Researcher: The target is the tail assembly chaperone gp38 from Enterobacterales: MKFVNAKIYRPNERKFGEDAIYFISADGEDWYDSYGKFSQQYKLCIEPDSGVVRSVSEDAGRLYPAGFTVVEVDQLPDGFSIDGNWCYADGHVIKRMPTQEELIAQAERQKQTLLTAAANAIAPLQDAVDIGDATPEEVARLQDWKAFRVAVSRVNTAEVPVLFPNIPENR

The starting minibinder is: KNYYAYNYIGEILKKLLKKLGIKPLDMKFDFDTDSPEEINKFFKIVHDAEEAIENDASEEEKEKLLKKIKDSGLFYIEEED

Modelled complex:
């Protein structure tokens, strides 16, 4: 059973009064008339277009259906959680594959993390060089980190999958 | 019950708290009630909060809605000083 593309509405007959919220399906069915018709163990709010699971309950009355389609399944996969990584497809919950846009955004966050780490490692080493107090080991580490930062800066995160250079080893 | 990691309600409540200058350490829903009607009335208050945010309602109106949400017993926050 599905409750398709639920949205908030104001019915003429408000069974639970003015101080409750009411939902209607795209098929014109009232939520409170419908949620007793589910027969499977788990009821899921899914995003209508992507199928991503946003809520789960064994009791449909605890779901907020507005903006979602509500579906049902008898089983959830091992490791299932409400983390955006699970989709409903063909009567089952399956692992969601990241979109290309999400992979690009993840790669950009990783790039920025590495650039920040490099900047933090370089700053004190550069200071030691600038005041004439750097050891030969500090000079070598500075060069390693600078080479790393240049390589990271050149990674094209728009072309996934991306490969980042290895973080320099401590000397 | 872990309902709402990317839930519409959680996002609305975060926005309401942000508009009131409140930074919670943690937020928790507690739907330990046998009454679906009680949950549906709570959902109405949350929807009213969404409308208040969208319509740029007064701070007084937003504080009143937050008080209703806290008084419901279905949502808890831990605040920072």
């Amino acid at each position: 059973m599905k409750f398709v593309n639920a949205k908030i509405y104001r019915p003429n007959e408000r069974k639970f009064g003015e101080d409750a919220i009411y939902f209607i399906s795209a098929d014109g069915e009232d939520w409170y008339d419908s949620y007793g018709k589910f027969s499977q163990q788990y009821k899921l709010c899914i995003e209508p277009d992507s199928g991503v699971v946003r809520s789960v309950s064994e009791d449909a009355g605890r779901l907020y259906p507005a903006g979602f389609t509500v579906v049902e399944v008898d089983q959830l996969p091992d490791g299932f959680s409400i983390d955006g990584n699970w989709c409903y497809a063909d009567g089952h919950v399956i692992k969601r594959m990241p979109t290309q846009e999400e992979l690009i955004a993840q790669a950009e966050r990783q790039k920025q993390t590495l650039l920040t780490a490099a900047a933090n490692a370089i700053a004190p080493l550069q200071d030691a060089v600038d005041i004439g107090d750097a050891t030969p080991e500090e000079v070598a580490r500075l060069q390693d980190w600078k080479a790393f930062r240049v390589a990271v800066s050149r990674v094209n995160t728009a072309e996934v999958p991306v490969l980042f250079p290895n973080i320099p080893e401590n000397r | 019950k872990n309902y709402y990691a990317y839930n519409y309600i959680g996002e609305i409540l975060k926005k309401l708290l942000k508009k009131l200058g409140i930074k919670p350490l943690d937020m928790k829903f507690d739907f330990d009630t046998d009454s679906p009607e009680e949950i549906n009335k709570f959902f109405k208050i949350v929807h009213d909060a969404e409308e208040a945010i969208e319509n740029d309602a007064s701070e007084e109106e937003k504080e009143k809605l937050l008080k209703k949400i806290k008084d419901s017993g279905l949502f808890y926050i831990e605040e920072e000083d």

Modeller: The structures and binding effects described here may be plausible, but all are computed rather than measured.

Researcher: What does K41F do to the binder?

Modeller: It comes out behind in the prediction, so the starting design stays. Lys41, in the binder's second helix, lies against target Asp19 and Ala20 and pairs its charge with Asp19. Phenylalanine cannot form that salt bridge, but the variant has no reliable modelled placement, leaving the cause uncertain.

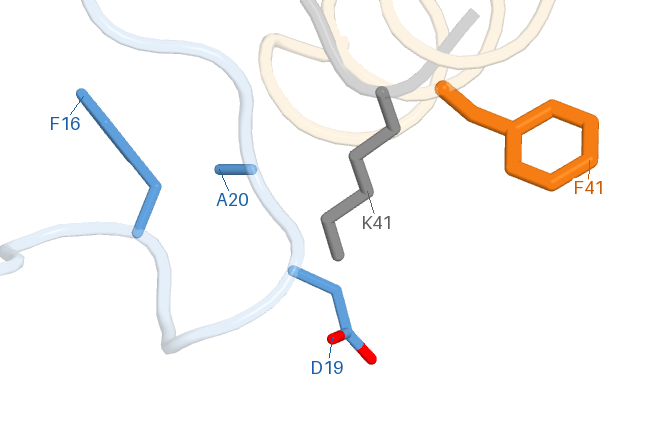
K41F near target Phe16, Asp19 and Ala20, with the old side chain gray, the new one orange and target residues blue. These views use one predicted model apiece and draw its polar contacts as dashes; the discussion ignores those that don't recur across predictions.

Researcher: What about Y6D with Y8K?

Modeller: The modelled interaction gets much stronger, making this the running best. On the binder's strand, Tyr6 rested against target Arg54, whereas Asp6 hydrogen-bonds to target Ser55. In the first helix, position 8 switches from target Tyr64 to Phe68. Either change could be responsible.

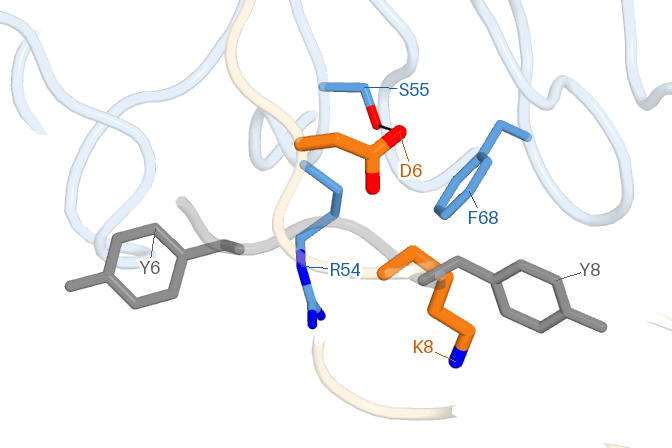
Y6D and Y8K near target Arg54, Ser55 and Phe68, with the old binder overlaid on the new pose.

Researcher: And K8T with F43Y?

Modeller: That pair is predicted to be deleterious and is dropped. Binder position 8 leaves target Phe68 for Tyr64. In the second helix, Tyr43 keeps phenylalanine's contacts with target Leu63 and Tyr64, but hydrogen-bonds to the Arg62 backbone instead of packing there. Burying a hydroxyl may be costly, though the changes aren't separated.

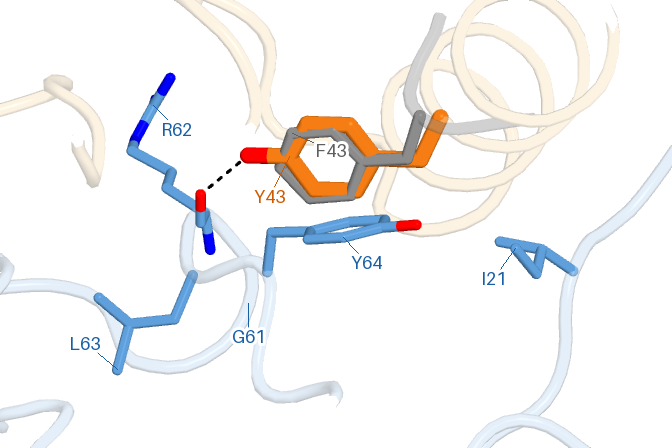
F43Y near target Arg62, Leu63 and Tyr64.

Researcher: How does N40S fare?

Modeller: It comes out ahead in the prediction and is kept. Like asparagine, Ser40 hydrogen-bonds to target Tyr32 and the Ile21 backbone. It also touches target Phe16 and adds a backbone-to-backbone bond with Ile21. Binder Pro36 now meets target Phe16, and binder Lys41 regains its Asp19 salt bridge and Ala20 contact. The smaller side chain may let the helix settle closer.

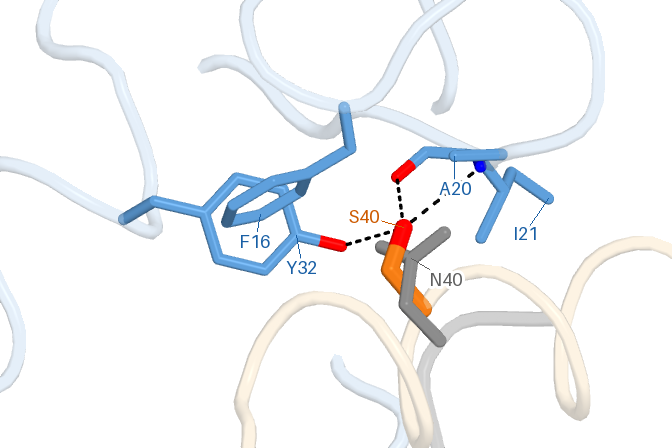
N40S among target Phe16, Ala20, Ile21 and Tyr32.

Researcher: What happens with F43Q?

Modeller: It is predicted to be neutral, so Phe43 stays. The binder's ring touches target Arg62, Leu63 and Tyr64; glutamine keeps Tyr64 and hydrogen-bonds to the Leu63 backbone. That bond may offset the lost packing, which includes binder Ala5 against target Ile82.

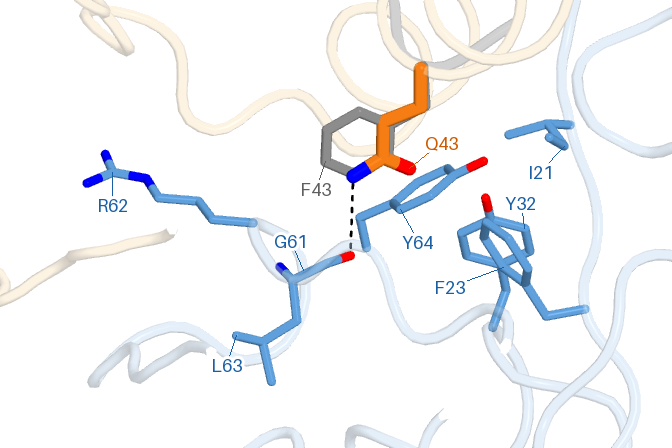
F43Q beside target Arg62, Leu63 and Tyr64.

Researcher: And A5I, D6F and F43H together?

Modeller: The modelled interaction gets much weaker, and none is kept. Binder His43 reaches target Ile21 and Phe23, but the strand loses two backbone bonds, from binder positions 5 and 7 to target Val56 and Arg54. Binder position 6 also trades target Ser55 for Arg62. Disrupted strand pairing is a plausible cause, without singling out one change.

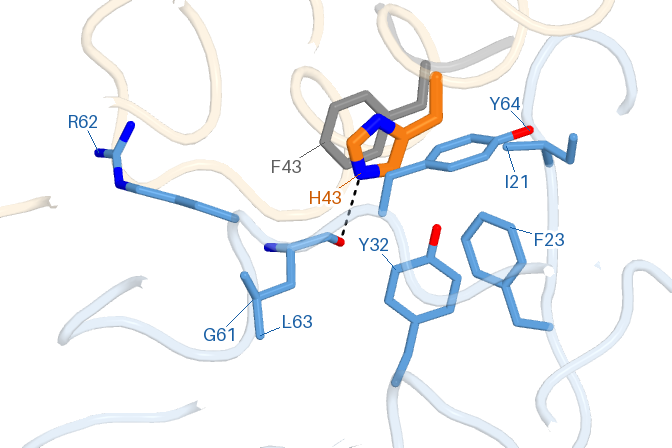
F43H among target Ile21, Phe23, Leu63 and Tyr64.

Researcher: What do K1E, A5F and I39L do?

Modeller: They come out level in the prediction and aren't retained. Binder position 1 only grazes target Glu58 either way. Binder Phe5 preserves the backbone bond to target Val56 and adds packing there, while binder Leu39 meets target Arg62 more fully. The extra contact brings no evident gain.

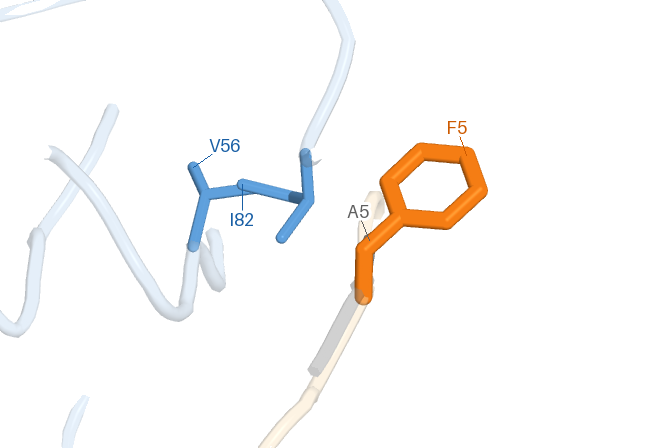
A5F beside target Val56 and Ile82.

Researcher: How about A5L with K41Y?

Modeller: The modelled interaction is about as strong, so the running best stands. Binder Leu5 adds contact with target Phe80. Binder Tyr41 gives up the salt bridge to target Asp19, but lies against Phe16 and bonds to its backbone. Other contacts can apparently compensate for that charge pair.

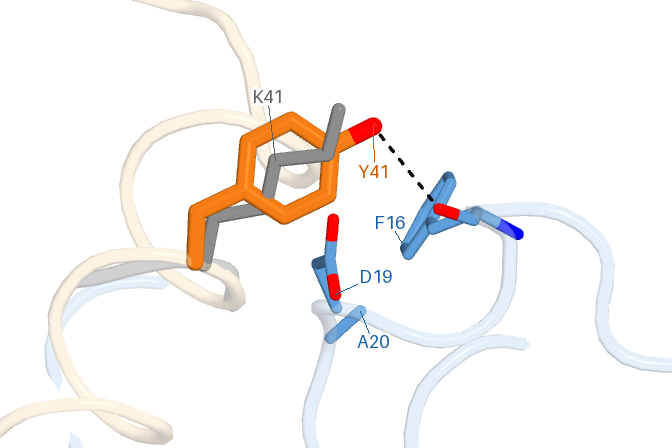
K41Y near target Phe16, Asp19 and Ala20.

Researcher: And P36A?

Modeller: It is predicted to be neutral and is left out. Both residues touch target Phe16 from the binder's second helix, suggesting that this contact doesn't need proline's ring.

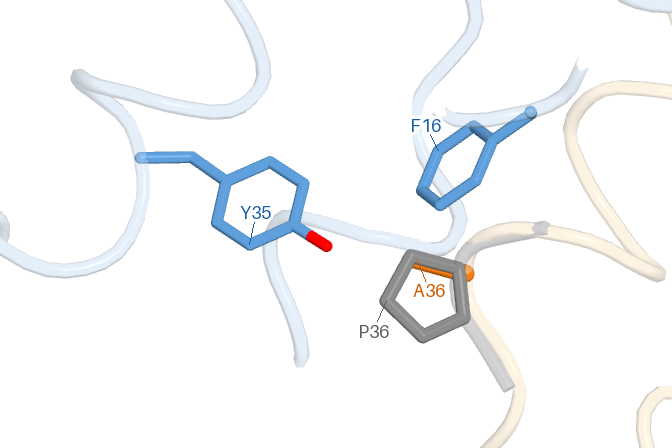
P36A near target Phe16 and Tyr35.

Researcher: What about E37Q next door?

Modeller: The prediction is essentially unchanged, and binder Glu37 stays. Glutamine rests against target Phe16 as glutamate does, so the charge seems to matter little.

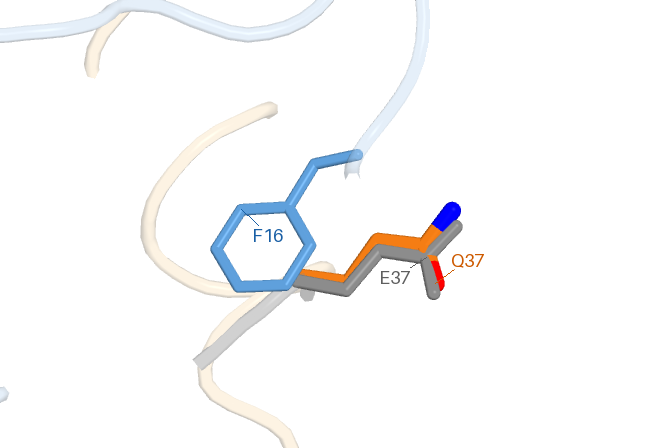
E37Q beside target Phe16.

Researcher: What comes of N2G, Y3L and N7S?

Modeller: Together they are predicted to be beneficial, and all join the running best. In the binder's opening loop, Gly2 has less contact with target Glu58. Binder Leu3 loses target Leu76 but retains Tyr42, Val56 and its backbone bonds to Glu58. Binder Ser7 gives up target Ile82 and adds a second bond to the Arg54 backbone. That may secure the strand's end, though its contribution isn't isolated.

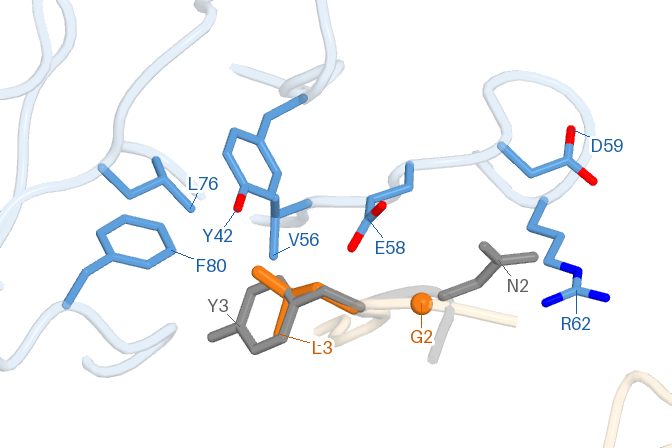
Y3L and N2G near target Tyr42, Val56, Glu58 and Leu76.

Researcher: How does A5K do?

Modeller: It comes out even in the prediction, so alanine stays. Lysine keeps the backbone bond to target Val56 and the Ile82 contact, adding packing against Val56. The backbone probably matters more than the side chain here.

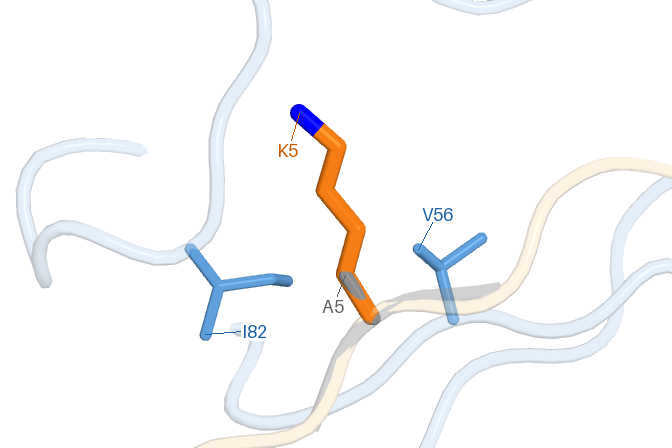
A5K beside target Val56 and Ile82.

Researcher: And A5K combined with I9L?

Modeller: The modelled interaction gets weaker, and the pair is dropped. Binder Lys5 behaves as before, which points to I9L in the first helix. Leucine still touches target Tyr64, but binder Phe43 loses target Arg62. Isoleucine's branching may fit this spot better.

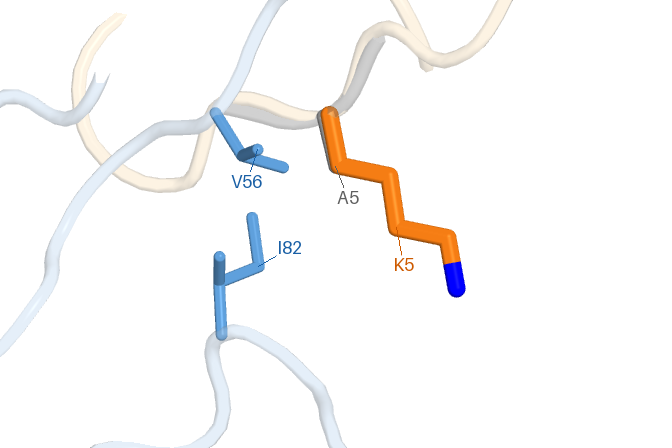
A5K in the paired variant, with target Val56 and Ile82.

Researcher: What about D6S with I9L?

Modeller: That variant falls far behind in the prediction and is discarded. Binder Ser6 hydrogen-bonds to target Ser55, which Asp6 simply touches in the running best, while binder Leu9 loses steady contact with target Tyr64. A salt bridge appears between binder Asp30 and target Arg62. Leucine is again suspect, but removing Asp6 may contribute.

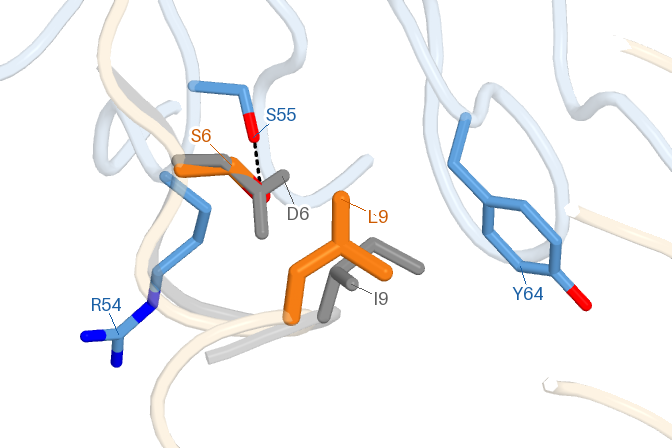
D6S and I9L near target Arg54, Ser55 and Tyr64.

Researcher: And Y4F, F43L and K62F?

Modeller: They are predicted to be strongly deleterious, so the running best holds. Binder Tyr4 lay against target Ser57 and Arg62; Phe4 merely brushes Val56, and binder Leu3 loses its bonds to target Glu58. Binder Leu43 keeps target Tyr64 but exchanges Arg62 and Leu63 for Phe23. Binder position 62, in the third helix, has no lasting target contact either way. Losses along the strand, around target Arg62, or both could explain the result.

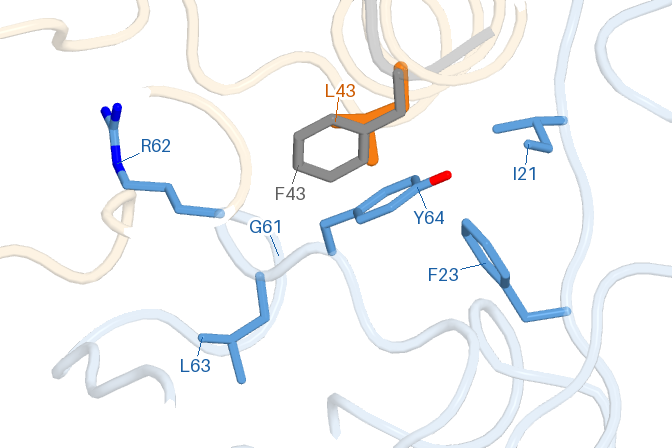
F43L among target Phe23, Arg62, Leu63 and Tyr64.

Researcher: What does E37Q with K41P give?

Modeller: A much weaker modelled interaction, so neither is kept. Binder Gln37 still touches target Phe16 and was neutral earlier, implicating proline. Binder Pro41 loses target Asp19 and Ala20, and neighbouring Ser40 loses its bond to target Ile21. Lacking a backbone NH, proline probably distorts the helix.

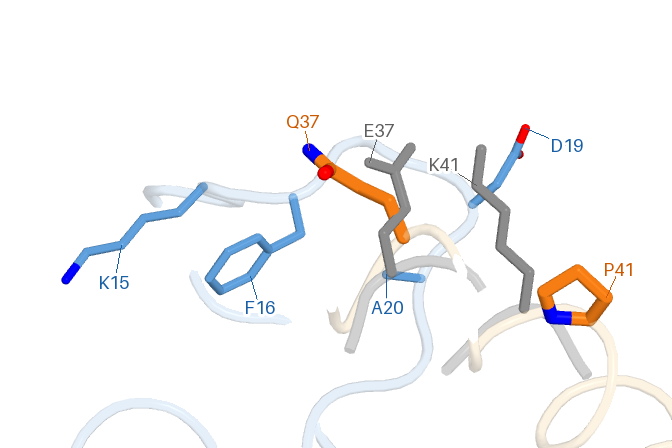
K41P and E37Q near target Phe16, Asp19 and Ala20.

Researcher: Which design is best overall?

Modeller: The one carrying N2G, Y3L, Y6D, N7S, Y8K and N40S, which comes out far ahead of the start in the prediction, with a confidently modelled interface: KGLYADSKIGEILKKLLKKLGIKPLDMKFDFDTDSPEEISKFFKIVHDAEEAIENDASEEEKEKLLKKIKDSGLFYIEEED

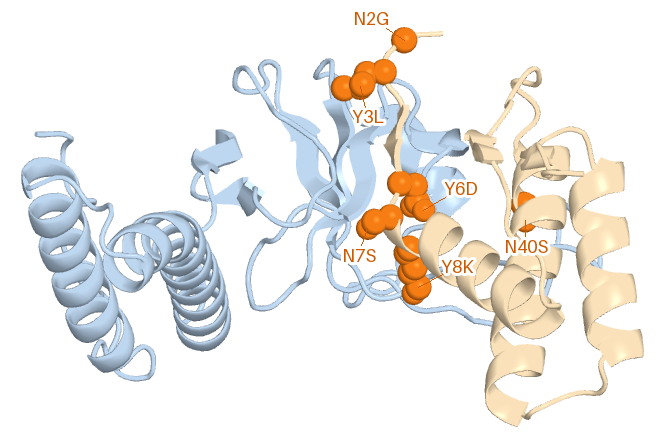
The final complex, with the target pale blue, the binder pale orange and side chains that differ from the start as orange spheres.

Researcher: What does this target want from a binder?

Modeller: The predictions favor backbone pairing from binder positions 3, 5 and 7 to target Glu58, Val56 and Arg54. Position 5 accepts varied side chains where that pairing survives. Binder Gly2, Leu3, Asp6, Ser7 and Lys8 are favored, though only as parts of combined changes, alongside the original Tyr4 and Ile9.

On the second helix, they favor a small hydrogen-bonding serine at 40, facing target Ile21 and Tyr32. Lysine at 41 suits target Asp19, with tyrosine apparently tolerated. Phenylalanine at 43 covers target Arg62 to Tyr64, and glutamine does about as well. The predictions argue against proline or phenylalanine at 41, leucine at 9, and combinations that break the strand's backbone bonds.